# Shaping an antibody against a DUF2922 protein

Our target was a DUF2922 domain-containing protein from Bacillaceae. Its site combined a helix, neighbouring strands and loops, with hydrophobic side chains lying beside acidic ones.

Here is the target sequence: MTKQLQLGFRTAEGGSMTLNIDHPVEPANAEQVSLVMDTIIEEEVFFTSTGAPLEKRSARLVERHVEDIELI

We began with this antibody Fv: VH: QVQLVQSGAEVKKPGSSVKVSCKASGGTISILVISWVRQAPGQGLEYLGEVRPSDGTPNYNKKFKGRVTITADKSTSTAYMELSSLRSEDTAVYYCARSLKYGDLKLQPFAYWGQGTMVTVSS VL: DVVMTQSPLSLPVTLGQPASISCRSSQSLLDSYGYYDLNWFQQRPGQSPRRLIYKASKRDSGVPDRFSGSGSGTDFTLKISRVEAEDVGVYYCMQDVQLPYTFGQGTKLEIK

Computed backbone of the complex, before any changes:
Amino acid sequence: MTKQLQLGFRTAEGGSMTLNIDHPVEPANAEQVSLVMDTIIEEEVFFTSTGAPLEKRSARLVERHVEDIELI
Amino acid sequence: QVQLVQSGAEVKKPGSSVKVSCKASGGTISILVISWVRQAPGQGLEYLGEVRPSDGTPNYNKKFKGRVTITADKSTSTAYMELSSLRSEDTAVYYCARSLKYGDLKLQPFAYWGQGTMVTVSS
Amino acid sequence: DVVMTQSPLSLPVTLGQPASISCRSSQSLLDSYGYYDLNWFQQRPGQSPRRLIYKASKRDSGVPDRFSGSGSGTDFTLKISRVEAEDVGVYYCMQDVQLPYTFGQGTKLEIK
């Protein structure tokens, strides 16, 4: 029942970066989320094989549900 | 440039209270957190707690057991730390420090510090 | 609480020589993003603390590159490649992986 805030960024040469934030502030606030993403870009703390995040691409609140299927 | 300006030195008697202010330049933003840290003469640093000025949400170090109250005024970008039932061992320099945080994500931990406020507790 | 232990507590050093300060935590400082939430601060005589290093190894803006941080798990190190007169002061490590945030005892660096 836990949610994650999934932040998507564009990196160099068509690359991407996804950052999952556990225990996001609820309810989600678009201005606050945008500020968080801008701060991540400015601080350049996170890196991928295609470099640091360059611009915001997406933000999603994601919740996962799992149901085991009993095999016969 | 971000600056934190604290209120002036205070001399207090045992059993009284003190309230120290910390004004952050650059206004209030929703991920801003102001933390309070003290340093007794010749001693190290001790975390007291913090507040998010945008909504007034505090967190406290349990070691102070309700003696500390940390508040904020969003409109003035000012945080306050009040320590009650003062004792001589509360004599210290009290610092504020600025962080940016979202949930458990620490974006700018303790990046800027105030000039400090000397609080002297003597009879 | 996470206990932070620094060594040495007193560090006399000759100008131009390297200096190394150790910080050990009572538990891992690894956060859920894969970084170690370990900070280093410098406090010059009569001044407020100044952040030097955050996330174990990221040098703050305006901090000379002779300062470097390293480490993982529970063991962290601040190094100064060539000590200058302006480096005199007390150095503190701090963890911000969990509340309450806690500091090491401090290491007083002096020129001998």
């Amino acid at each position: 029942m836990t949610k994650q805030l999934q932040l998507g960024f564009r990196t160099a040469e068509g690359g991407s970066m996804t950052l999952n934030i556990d225990h996001p502030v609820e309810p989600a606030n678009a201005e606050q989320v945008s500020l968080v993403m801008d701060t991540i870009i400015e601080e350049e703390v996170f890196f991928t094989s295609t470099g640091a995040p360059l611009e915001k691409r997406s933000a999603r609140l994601v919740e996962r549900h799992v149901e085991d299927i009993e095999l016969i | 440039q971000v600056q934190l300006v604290q209120s002036g030195a205070e001399v207090k008697k045992p059993g009284s209270s003190v309230k120290v202010s910390c004004k952050a330049s650059g206004g209030t933003i929703s991920i801003l957190v102001i933390s309070w840290v003290r340093q007794a003469p010749g001693q190290g640093l001790e975390y007291l707690g913090e507040v998010r000025p945008s909504d007034g949400t505090p967190n406290y170090n349990k070691k102070f057991k309700g003696r500390v109250t940390i508040t904020a005024d969003k409109s003035t970008s000012t945080a306050y730390m009040e320590l009650s039932s003062l004792r001589s061992e509360d004599t210290a320099v009290y610092y504020c420090a600025r962080s940016l945080k979202y949930g458990d994500l620490k974006l700018q931990p303790f990046a800027y510090w105030g000039q400090g406020t000397m609080v002297t507790v003597s009879s | 609480d996470v206990v932070m232990t620094q060594s040495p507590l007193s560090l006399p050093v000759t100008l131009g020589q390297p200096a190394s300060i150790s910080c050990r935590s009572s538990q891992s400082l690894l956060d859920s993003y894969g970084y170690y939430d370990l900070n280093w601060f410098q406090q010059r005589p009569g001044q407020s603390p100044r952040r030097l290093i955050y996330k174990a190894s990221k040098r703050d803006s305006g901090v000379p590159d002779r300062f470097s941080g390293s480490g993982s798990g529970t063991d962290f190190t601040l190094k100064i490649s060539r000590v200058e007169a302006e480096d005199v002061g007390v150095y503190y490590c701090m963890q911000d992986v969990q509340l309450p945030y806690t500091f090491g005892q401090g290491t007083k660096l002096e020129i001998k």

Every structure and binding outcome here came from computational prediction, and none was measured. H: and L: mark the antibody's heavy and light chains, each numbered sequentially, and unprefixed residues belong to the target.

## 1. H:L105->M and H:Q108->Y

We scored H:L105->M with H:Q108->Y, both in CDR-H3. Predicted verdict: a loss against the starting design. Methionine kept leucine's contacts with I21 and F46 and added L19, which L:Y33 released. Tyrosine still lay against E43 but lacked glutamine's hydrogen bond, although L:Y54 gained one to that residue's backbone. Either mutation could have been responsible, and neither was kept.

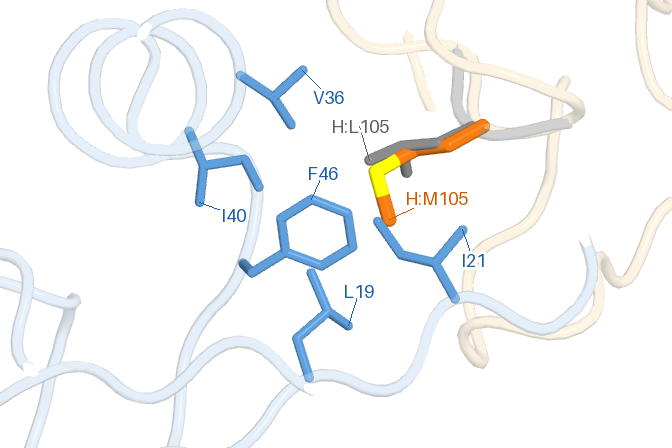
H:L105->M is shown near L19, I21 and F46, with the old side chain gray, the new one orange and target residues blue. Throughout, dashed lines are the polar contacts of just the one model drawn; the discussion ignores those that don't recur across predictions.

## 2. H:I29->M and H:Y102->R

Grafting H:I29->M and H:Y102->R onto the starting design greatly loosened its predicted grip. In CDR-H1, H:I29 had touched L35. In CDR-H3, H:Y102 had nestled among L5, I21, P24, V25, Q32 and V36, hydrogen bonding to the V25 backbone. The variant could not be placed reliably, so its contacts were unknown. Burying a charge in that largely hydrophobic pocket was a plausible problem, but it was never tested alone.

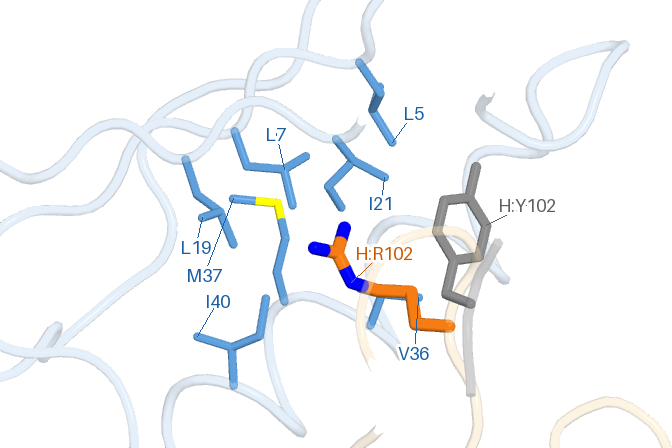
H:Y102->R is shown near L5, I21 and V36, with the variant overlaid on the earlier design's pose.

## 3. H:Q108->R and L:Y35->W

The variant with H:Q108->R and L:Y35->W behaved, in the model, much like the starting design. Arginine traded glutamine's hydrogen bond for salt bridges with E42 and E43. In CDR-L1, tryptophan preserved tyrosine's packing against V45 and F46 and its bond to the V45 backbone, while L:Y54 lost touch with V45. The new salt bridges came with no net benefit, so we kept the original.

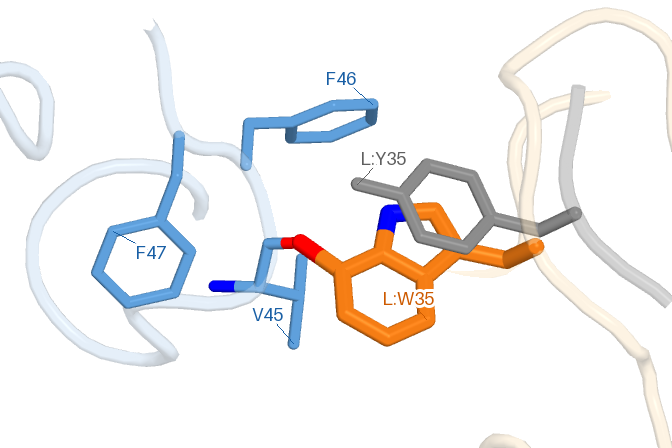
L:Y35->W is shown beside V45, F46 and F47.

## 4. L:K58->R

One would have expected the L:K58->R variant to bind about as tightly as the starting design. This CDR-L2 lysine had only grazed E43 and E44, whereas arginine hydrogen bonded to the V45 backbone. Perhaps that bond merely repaid the cost of displacing water and fixing a flexible side chain. Lysine stayed.

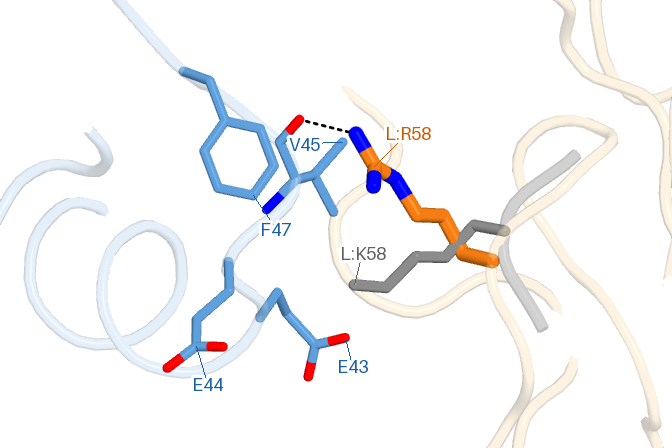
L:K58->R is shown near E43, E44 and V45.

## 5. L:Y35->I and L:Y54->K

Next we scored L:Y35->I with L:Y54->K. Predicted verdict: a gain, making this the best design so far. Isoleucine retained F46 but gave up tyrosine's contacts with V45. At framework position L:54, packing against V45 gave way to a salt bridge with E43, and L:K58 now paired with E44.

The heavy chain adjusted too: H:I31 gained Q32 and H:L105 gained I40, while H:I29 and H:S30 lost their helix contacts. Matching the acidic patch with lysines probably helped, though the two mutations were not separated.

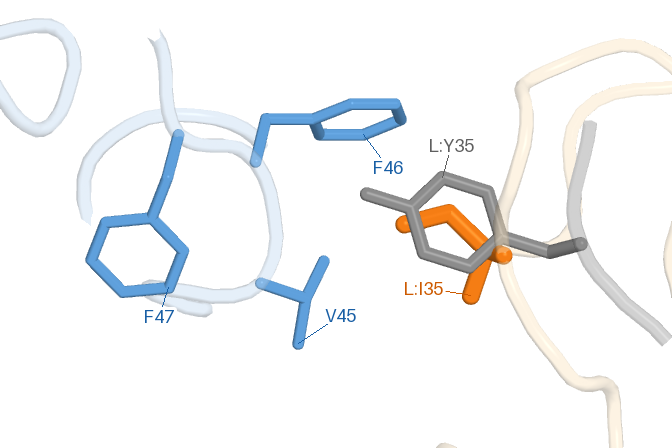
L:Y35->I is shown alongside V45, F46 and F47.

## 6. H:D104->G

Grafting H:D104->G onto the best design so far left its modelled grip essentially unchanged. This CDR-H3 aspartate had sat near D22, another negative charge. Glycine removed that pairing and formed a hydrogen bond between the two backbones, while H:S30 regained Q32. Extra loop flexibility may have offset the relief, and the mutation was not retained.

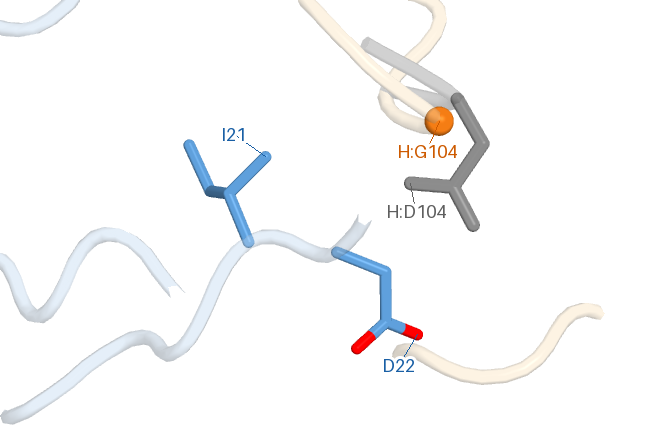
H:D104->G is shown next to I21 and D22.

## 7. H:L107->Y

Variant H:L107->Y behaved as a severely compromised binder in the prediction. This CDR-H3 leucine had fitted against V36, T39 and I40 on the helix, and tyrosine lost I40. Elsewhere, H:Q108 stopped packing against E43 and the L:K58 salt bridge disappeared, despite new contacts with D22 and V45. The larger, rigid ring apparently fitted poorly and disturbed its neighbours.

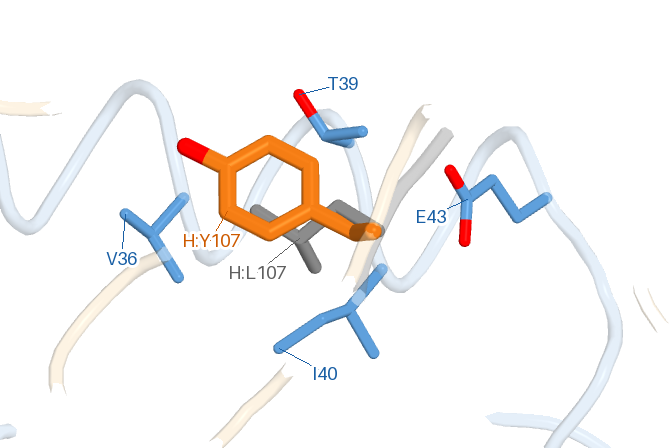
H:L107->Y is shown with V36, T39, I40 and E43.

## 8. H:I31->L

One would have expected the H:I31->L variant to bind more tightly than the best design so far. Both side chains at this CDR-H1 position touched Q32, L35 and V36, so the contacts alone did not explain the gain. Moving the branch point farther from the backbone may have eased the fit against the helix. We carried leucine forward.

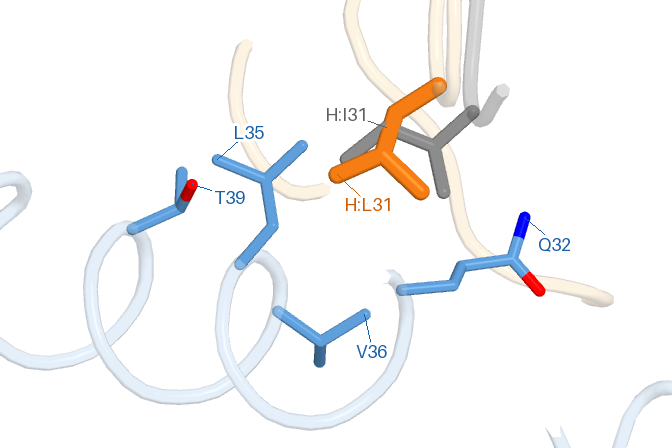
H:I31->L is shown against Q32, L35 and V36.

## 9. H:Q108->S and L:I35->Q

We then scored H:Q108->S with L:I35->Q. Computed verdict: a gain, and both joined the best design so far. Serine maintained the packing and hydrogen bond with E43 using a shorter side chain. On the light chain, glutamine kept F46 and restored the V45 packing and backbone hydrogen bond that tyrosine had once supplied. Either that recovered bond or the more compact partner for E43 could have helped.

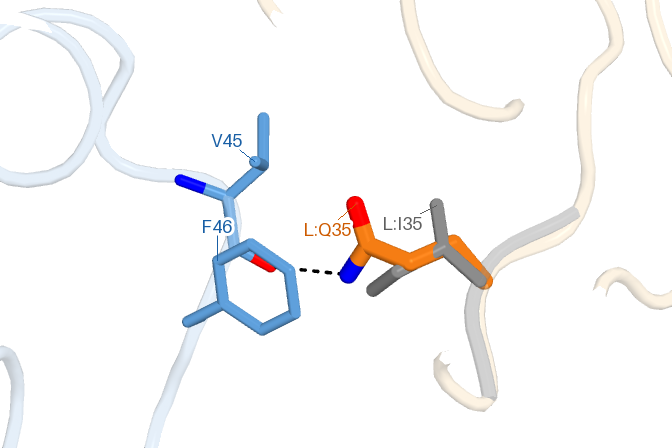
L:I35->Q is shown beside V45 and F46.

## 10. L:Q35->I and L:K54->Y

Grafting L:Q35->I and L:K54->Y onto the best design so far sharply loosened its predicted grip. Isoleucine again held only F46. Lysine had touched V45 and engaged E43 through packing, a salt bridge and a backbone hydrogen bond, whereas tyrosine offered only hydrogen bonding to E43. That glutamate also lost its bond with H:S108 and its salt bridge with L:R51. This suggested that the network around E43 mattered, although losing glutamine's bond to V45 may have contributed.

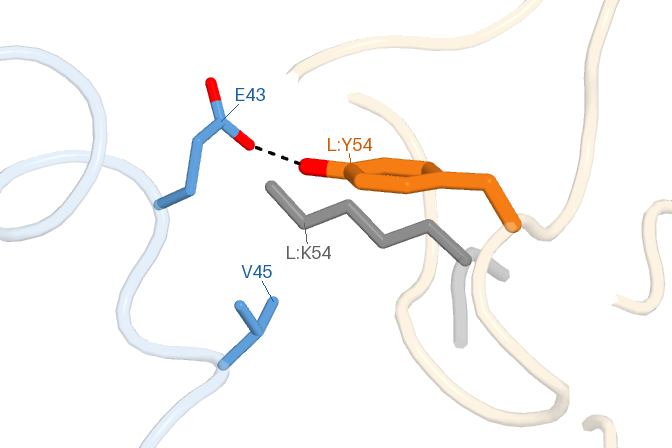
L:K54->Y is shown near E43 and V45.

## 11. H:L31->T

Variant H:L31->T behaved as a weaker binder in the model than the best design so far. Where leucine had rested against Q32, L35 and V36, the smaller, more polar threonine scarcely reached them. H:T28 picked up L35, and H:D104 bonded to the D22 backbone while bringing their like charges close. Position H:31 seemed to need enough hydrophobic bulk to cover the helix.

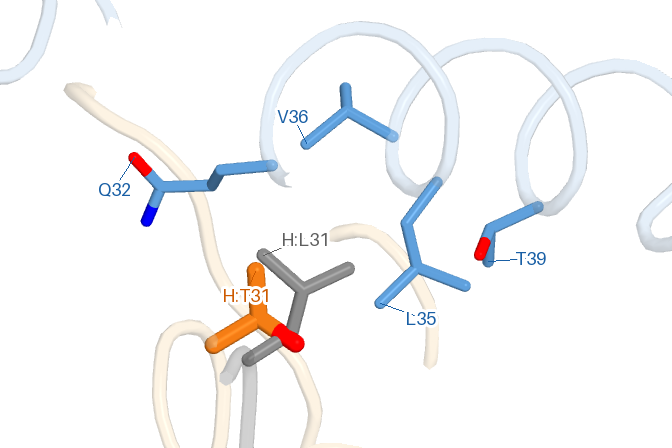
H:L31->T is shown with Q32, L35 and V36.

## 12. H:S30->L and L:Q35->L

One would have expected the variant with H:S30->L and L:Q35->L to bind about as tightly as the best design so far. In CDR-H1, leucine exchanged serine's hydrogen bonds to Q32 for packing against E31 and L35. The light-chain leucine kept V45 and F46 without the backbone bond. H:T28 also gained L35, and L:R51 lost its salt bridge. Added hydrophobic contact may have balanced the polar losses, and neither mutation was adopted.

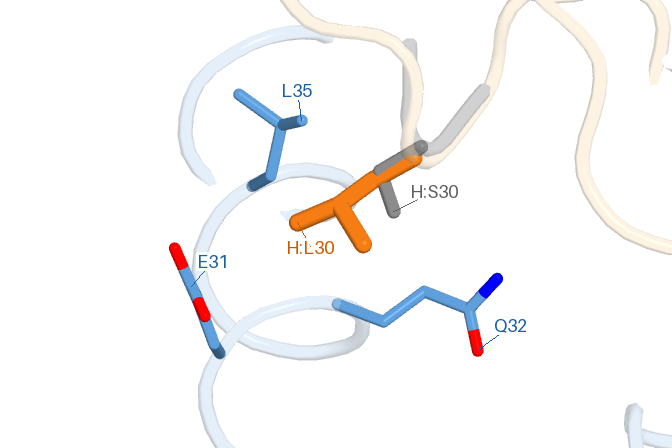
H:S30->L is shown alongside E31, Q32 and L35.

## 13. H:S30->H

We scored H:S30->H on its own. Predicted verdict: a loss. Histidine kept the backbone hydrogen bond to Q32 and leaned against that residue, but serine's side-chain bond was gone. H:T28 again gained L35. A small hydroxyl seemed to suit Q32 better than this ring, which also lacked the potentially compensating contacts that leucine had made with E31 and L35.

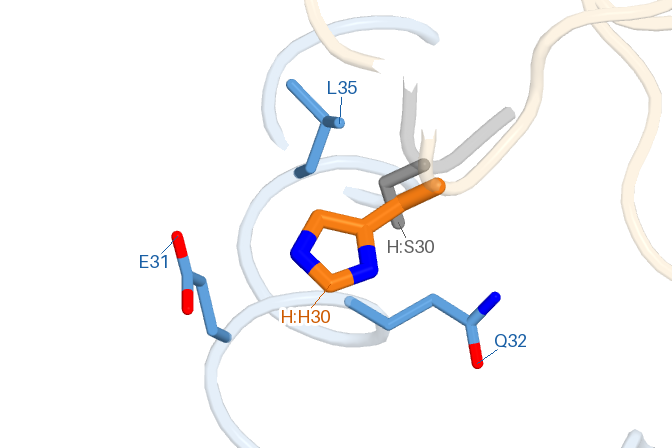
H:S30->H is shown near E31, Q32 and L35.

## 14. H:S108->N and L:Y33->V

Grafting H:S108->N and L:Y33->V onto the best design so far greatly weakened its computed grip. Asparagine preserved serine's interactions with E43. In CDR-L1, however, tyrosine had covered I21 and F46, and valine merely brushed L19, N20 and F46. The antibody shifted, and H:S30 and H:L31 both lost Q32. The missing aromatic ring seemed the likelier cause, though the pairing left that uncertain.

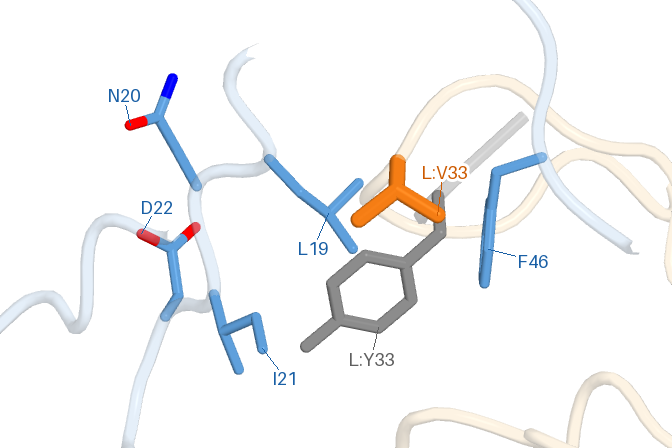
L:Y33->V is shown among L19, N20, I21 and F46.

## 15. H:S108->Y

Variant H:S108->Y behaved, by prediction, as a far poorer binder than the best design so far. Tyrosine touched T39 and E43 but lost serine's hydrogen bond. H:L107 released I40 and L:R51 lost its salt bridge, although H:T28 gained L35. The ring probably crowded this junction while depriving E43 of a polar partner, something glutamine, arginine, serine and asparagine had all provided.

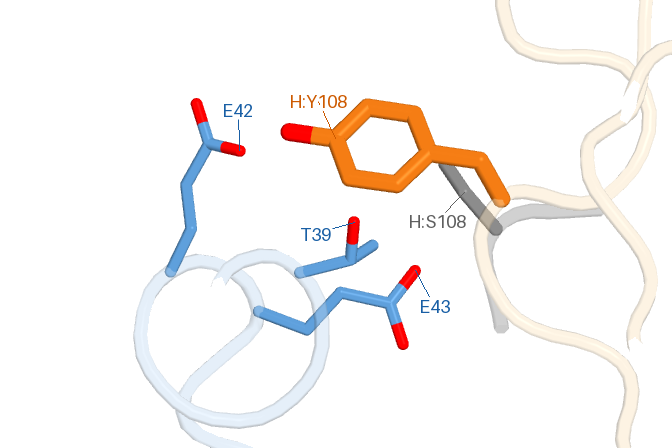
H:S108->Y is shown beside T39, E42 and E43.

## What the target wanted

The best design overall was variant 9, carrying H:I31->L, H:Q108->S, L:Y35->Q and L:Y54->K. It was predicted to bind far better than the start.

Here is its sequence: VH: QVQLVQSGAEVKKPGSSVKVSCKASGGTISLLVISWVRQAPGQGLEYLGEVRPSDGTPNYNKKFKGRVTITADKSTSTAYMELSSLRSEDTAVYYCARSLKYGDLKLSPFAYWGQGTMVTVSS VL: DVVMTQSPLSLPVTLGQPASISCRSSQSLLDSYGQYDLNWFQQRPGQSPRRLIKKASKRDSGVPDRFSGSGSGTDFTLKISRVEAEDVGVYYCMQDVQLPYTFGQGTKLEIK

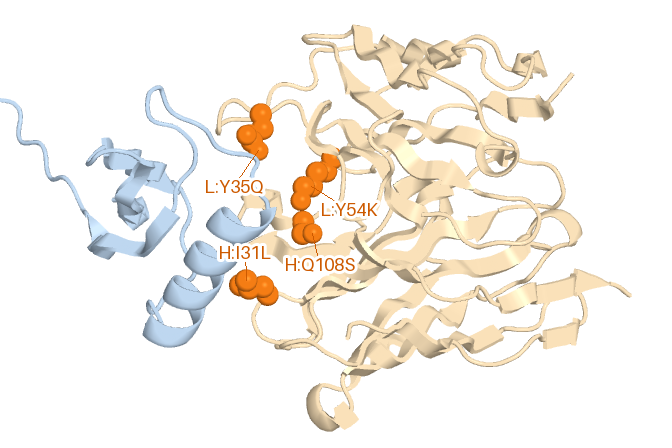
The final complex is shown with the target pale blue, the binder pale orange and side chains that differ from the start as orange spheres.

So what did the predictions favor? At the centre, they favored closely fitted hydrophobic side chains: H:Y102 between the strands and helix, H:L31 and H:L107 along the helix, H:L105 on I21, and L:Y33 over I21 and F46.

At the acidic edge, they favored positive charge, with L:R51 and L:K54 meeting E43 and L:K58 meeting E44. Hydrogen bonds from H:S108 to E43, L:Q35 to the V45 backbone and H:S30 to Q32 completed the interface, although leucines at the last two positions were tolerated together.

The predictions argued against tyrosine at H:107 or H:108, threonine at H:31 and histidine at H:30. Less directly, the paired mutations warned against putting a charge at H:102, shrinking L:Y33 or removing the positive charge at L:54.